Scientist: The target is a MarR family winged helix-turn-helix transcriptional regulator from Raoultibacter: MIDNLISSFEQLHESVEEESRVSIGPYTGRQLMMLSALSSFDSAPTLGEFADHLRCSYQNVRVLVSLLEEQGCVHAEHDPADGRRLRIELTDDGKALTRRVNAHLDAAKQRYANLISEEDIAAFIRVTDAIVEDEGYIKTFVL

The starting minibinder is: SSLGISLSDFGGEESKKIFKEYVELARELDAVADNVKTEAEAKEVLRLLGRAQGLLPRAARIKDPDEKEKLLAVLFEAYDKAFDAFDAYNDANA

The two are predicted to dock like this:
């Protein structure tokens, strides 16, 4: 039942967001995922490189980065090799928050891996991939 | 706990349950978190961090504001201890 599937995604999303909100703070799941993704770069990416990595439009990433900069988590700085480009660096506060985010995510992954079989995880991924690949419906659904 | 909070501070049944789970979590953390050196020890501390994660939303839903504040305080103490131990291991092994 597709209606039950969508309802289940909404319930899962809210449960995960509540856990993060209580444990880490009032950051959206998208903001937490962006910090984690940014920490995975060997060197500070440009806004364009970060947007490509996130598979997100440049303008959307620019807005989200601006929010993170306002919160003191990142700093946008001109690329010394090409002054027309901004590089996105974690601040010291951003690095500390990201280490907590990454540990929080890792602990959650370990917990869920012990509760859910590999077969069920693979089936869930196939379902979510099928929905995400559809152009009209799923592009508005955010996890 | 180092905060001086004990089971007698709680009258609510769910609050007592959460606190008892916290006491077991704290005991296990005391056994492992001071000197995490091996991958097995890091995975154990990560498991304990995950237990704190699961308890925090339950504590946040406690209606009595004094009991809620006390439960969140001891659970954050445990969460932070587990995180600090895991973070120190990762820093040493990055």

All structures and effects here are computed predictions, not measurements.

The first round is Q53->E, in the binder's second helix. The starting design has no reliable placement on the target, so Q53 has no assignable contacts. Does predicted binding go down?

Colleague: Yes, it goes down. The substitution turns a neutral amide into a negative charge, but the variant has no reliable placement either, so contacts cannot explain the drop.

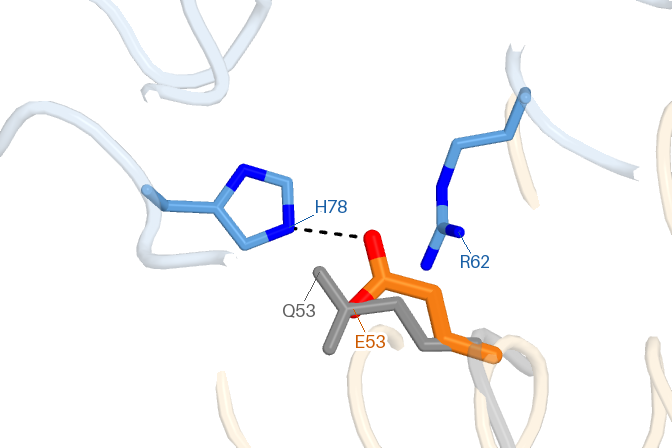
Q53->E with the old binder overlaid on the new pose, showing the old side chain in gray, the new in orange, and target R62 and H78 in blue. Each close-up shows one of several predicted models, with close polar atoms joined by dashes; only those that persist from model to model count as bonds in the text.

Scientist: L56 lies in the same helix, its partners also unknown. Is the L56->E variant predicted to be a stronger binder?

Colleague: No, a weaker one. A carboxylate replaces a hydrophobic side chain, and the binder's position stays uncertain.

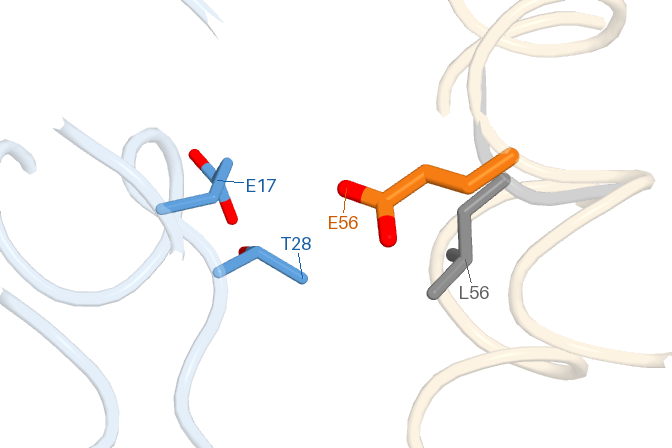
L56->E, with the old binder overlaid on the new pose, and target E17 and T28.

Scientist: Up, down or flat: how does Q53->S affect modelled binding?

Colleague: Down. Serine is polar like glutamine but much shorter. Without a trustworthy pose, I cannot say whether reach is the problem.

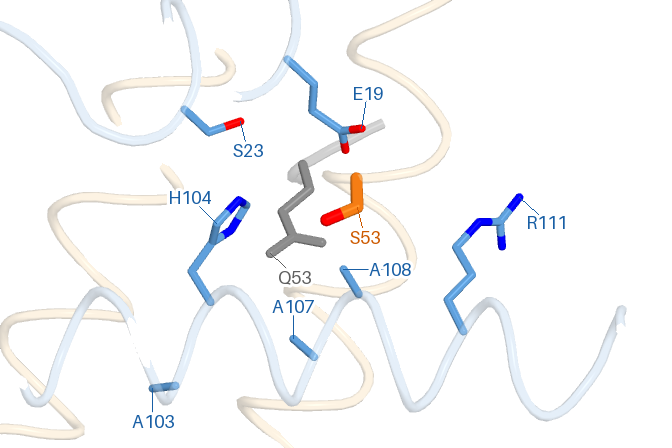
Q53->S with target residues including E19, H104 and R111.

Scientist: L46, also in the second helix, has no defined partners. Does L46->V help or hurt?

Colleague: It hurts, in the prediction. Beta-branched valine generally suits helices less well than leucine, which may contribute, but no dependable interface emerges.

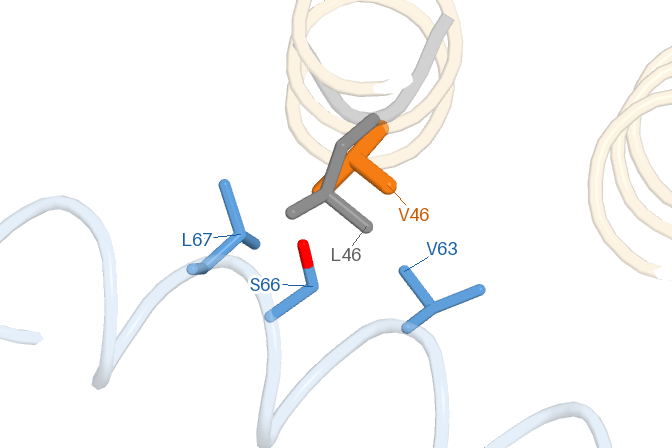
L46->V, with the old binder overlaid on the new pose, and target V63, S66 and L67.

Scientist: Q53->N keeps the amide and removes one methylene. Does expected binding fall?

Colleague: Yes, it falls. The docking remains unsettled, leaving the cause open.

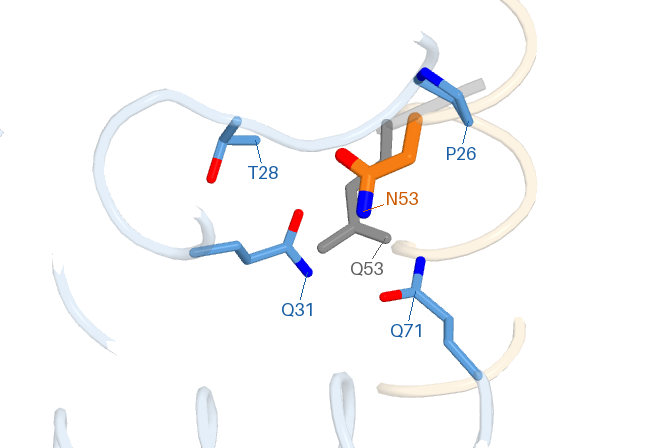
Q53->N, with the old binder overlaid on the new pose, and target P26, T28, Q31 and Q71.

Scientist: Y79 sits in the binder's third helix, with no contacts we can trust. Is Y79->H a stronger binder?

Colleague: No, it is predicted to be weaker. Histidine offers a smaller, more polar ring, but the complex is too uncertain to show why that matters.

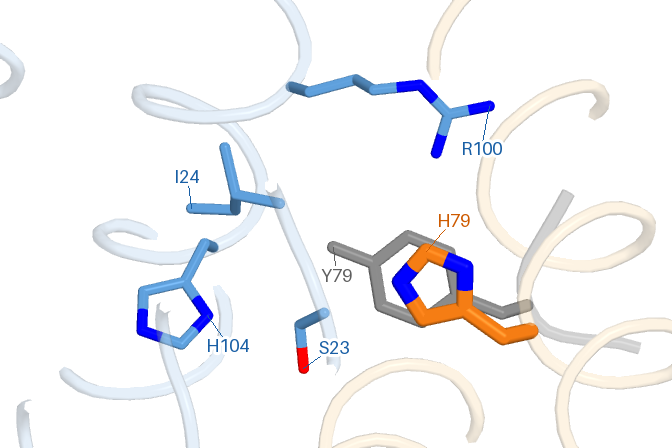
Y79->H with target S23, I24, R100 and H104.

Scientist: L56->Y swaps that second-helix leucine for a larger, aromatic side chain. Is computed binding up, down or flat?

Colleague: Down, again without a credible pose to interpret. The starting design remains the parent sequence.

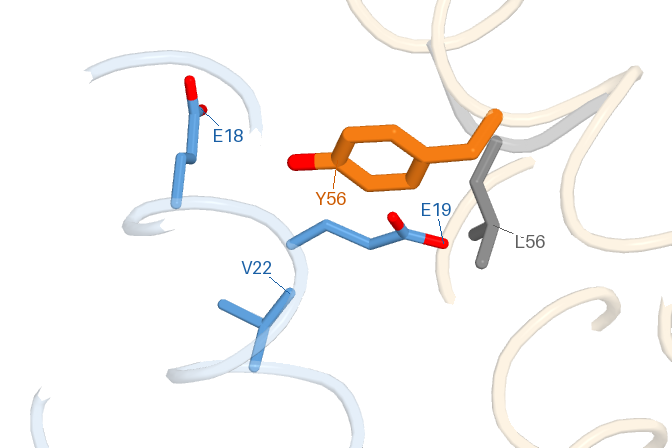
L56->Y, with the old binder overlaid on the new pose, and target E18, E19 and V22.

Scientist: F86->Y adds a hydroxyl to a third-helix ring whose partners are undetermined. Does it help or hurt?

Colleague: It helps predicted binding greatly, and the binder now takes a well-defined position. Y86 rests against target A103 and D106 and hydrogen bonds to D106. Phenylalanine's side chain cannot donate that bond, so the hydroxyl probably helps anchor the binder on this target helix. This variant becomes the parent sequence.

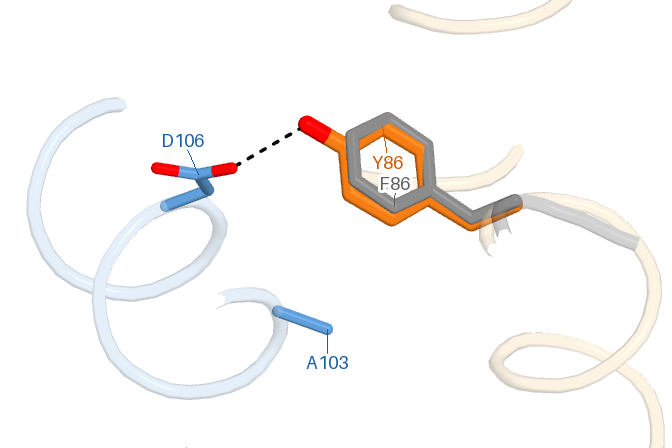
F86->Y with target A103 and D106.

Scientist: In that parent sequence, binder L46 lies against target D106, A107 and Q110. After L46->N, does predicted binding go down?

Colleague: Yes, sharply, and the binder loses its defined placement. Leucine likely covers the methyl of A107 and the carbon portions of its neighbors, a surface poorly suited to a short polar amide.

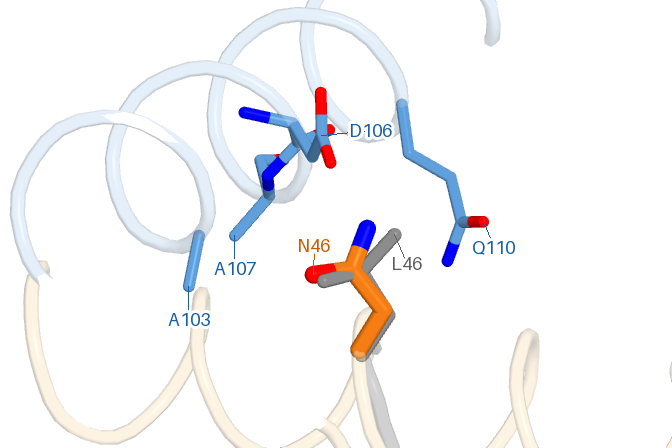
L46->N overlaid on the parent's pose, with target A103, D106, A107 and Q110.

Scientist: A60, in the binder's second helix, touches target V22. Is A60->L a stronger binder?

Colleague: No, it is modelled as far weaker. L60 still meets V22, and binder F76 now presses against it too. However, binder Q53 loses hydrogen bonds to target R111 and the H104 backbone, and binder Y79 loses its bond to H104. The extra bulk may shift the binder enough to disrupt that network.

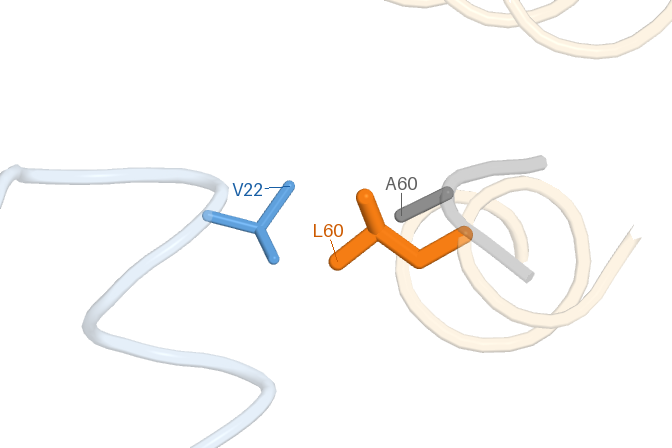
A60->L with target V22.

Scientist: L46->T changes the leucine lying on target D106, A107 and Q110. Up, down or flat?

Colleague: Down, by the prediction. Threonine keeps those neighbors, but the hydrogen bonds from binder Q53 to target R111 and binder Y79 to target H104 disappear. A shorter, branched side chain may seat the helix differently.

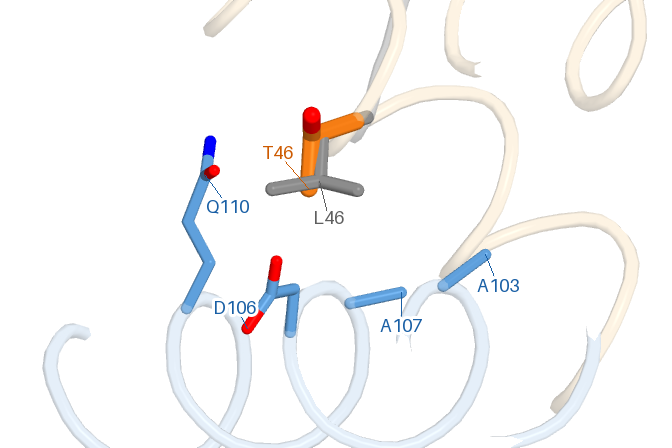
L46->T with target A103, D106, A107 and Q110.

Scientist: At the same leucine, does L46->S help or hurt?

Colleague: It hurts expected binding badly. Serine only grazes target D106, A107 and Q110, and is presumably too small and polar to fill leucine's space.

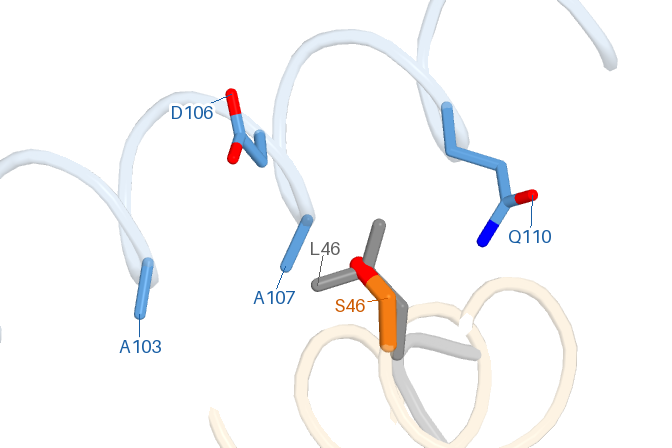
L46->S with target A103, D106, A107 and Q110.

Scientist: Binder Q53 now contacts target E19 and H104, and hydrogen bonds to R111 and to both the backbone and side chain of H104. Does Q53->R lower predicted binding?

Colleague: Yes, by a large margin, and no reliable pose survives. Glutamine both donates and accepts hydrogen bonds. Arginine's longer side chain only donates, and would bring positive charge near target R111, so it plausibly fails on both size and chemistry.

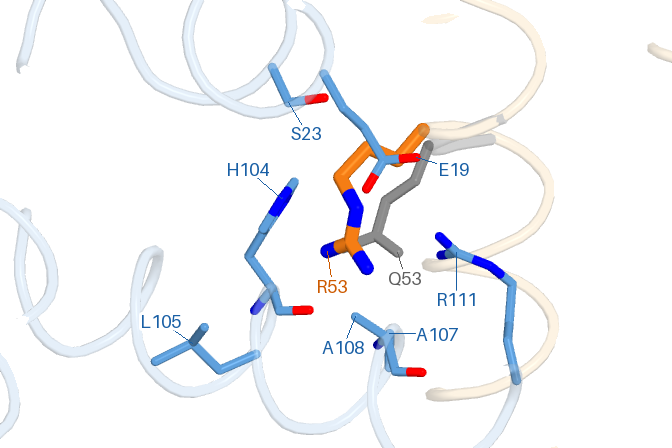
Q53->R overlaid on the parent's pose, with target residues including E19, H104 and R111.

Scientist: F76, in the binder's third helix, only brushes target V22 and S23. Is F76->H predicted to be a stronger binder?

Colleague: Yes, stronger. H76 hydrogen bonds to the backbone of V22, so a loosely engaged ring seems to give way to a specific polar contact. Packing also rearranges: binder Q53 settles against target R111 and binder P57 against V22, while binder L56 and A60 lose their packing with V22. The parent sequence now carries F76->H/F86->Y.

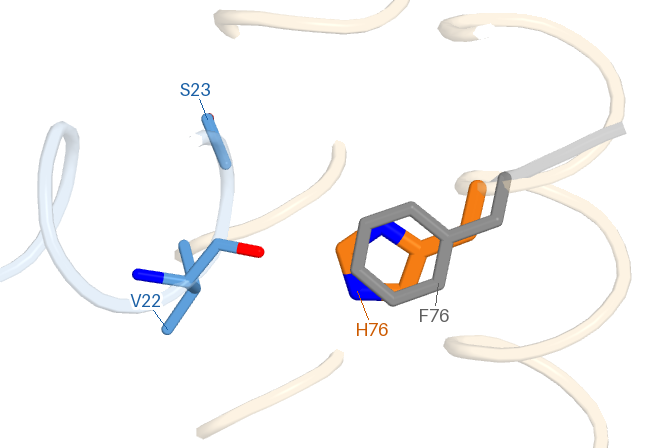
F76->H with target V22 and S23.

Scientist: Binder L46 still sits against target D106, A107 and Q110. With L46->Q, is modelled binding up, down or flat?

Colleague: Down. Glutamine reaches the same residues, so the contacts alone do not explain it. My inference is that this site favors nonpolar bulk: glutamine and threonine retain some, and cost less than asparagine and serine.

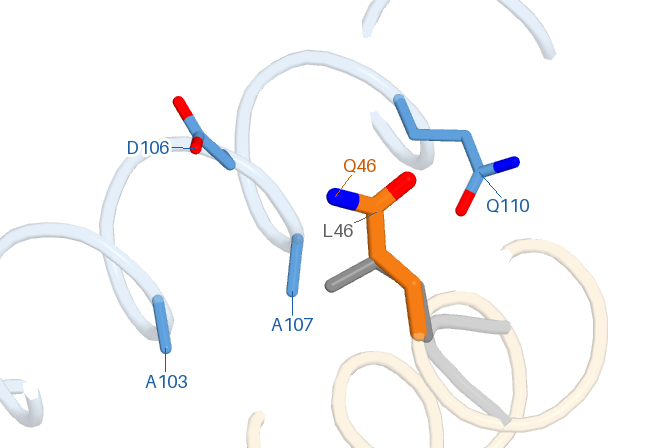
L46->Q with target A103, D106, A107 and Q110.

Scientist: Binder Y86 lies against target A103 and D106 and hydrogen bonds to D106. Does Y86->G help or hurt?

Colleague: It hurts computed binding. Glycine makes no lasting contact with the target. A hydrogen bond appears between the backbone of binder R47 and target Q110, but apparently cannot make up for the ring and hydroxyl. The parent sequence keeps Y86.

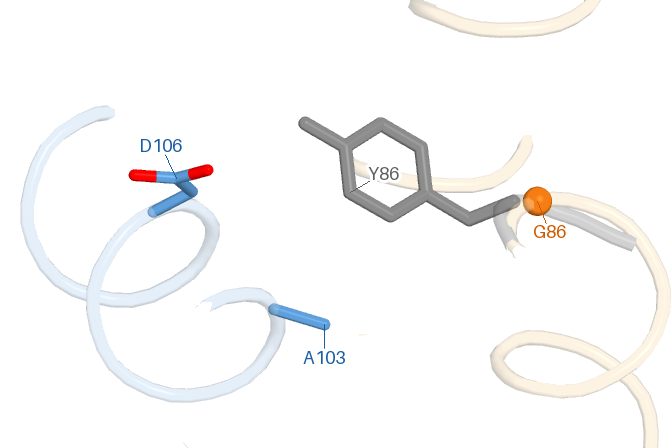
Y86->G with target A103 and D106.

Scientist: Which design comes out best overall?

Colleague: The F76->H/F86->Y variant, which has a confidently modelled interface and is predicted to bind far better than the start: SSLGISLSDFGGEESKKIFKEYVELARELDAVADNVKTEAEAKEVLRLLGRAQGLLPRAARIKDPDEKEKLLAVLHEAYDKAFDAYDAYNDANA

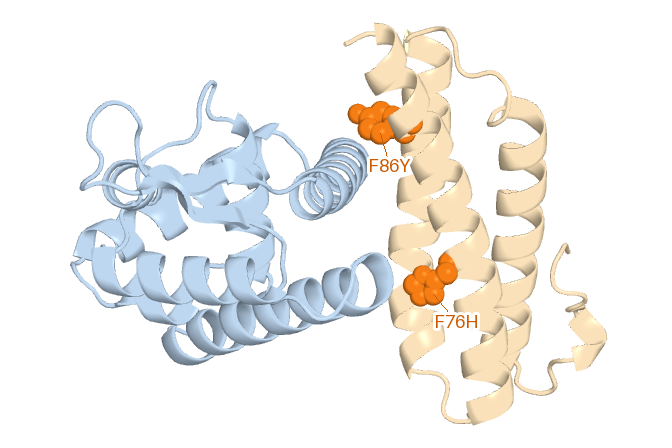
The whole final complex, with the target pale blue, the binder pale orange, and the F76->H/F86->Y side chains as orange spheres.

Scientist: What does this target want from a binder?

Colleague: The predictions favor two helices laid against the target's helical surface at E18 to S23 and R99 to R111, with hydrogen bonds placed among the packing contacts. On the binder, that means tyrosine at 86 for target D106, histidine at 76 for the target V22 backbone, and glutamine at 53 to bridge target H104 and R111. Position 46 favors hydrophobic leucine against target D106, A107 and Q110.

Binder L56 and Y79 both meet target S23, and Y79 bonds to target H104, though their replacements are compared only without a reliable pose. Other modelled contacts go untested. Binder L49 and F83 pack around target A103, and the backbones of binder K43 and G50 bond to target Q110 and R111. Binder R61, D80 and D87 form salt bridges with target E18, R100 and R99, respectively.

The predictions argue against smaller or polar side chains at binder position 46, charged or shorter ones at 53, leucine's bulk at 60, and removing the hydroxyl or ring at 86.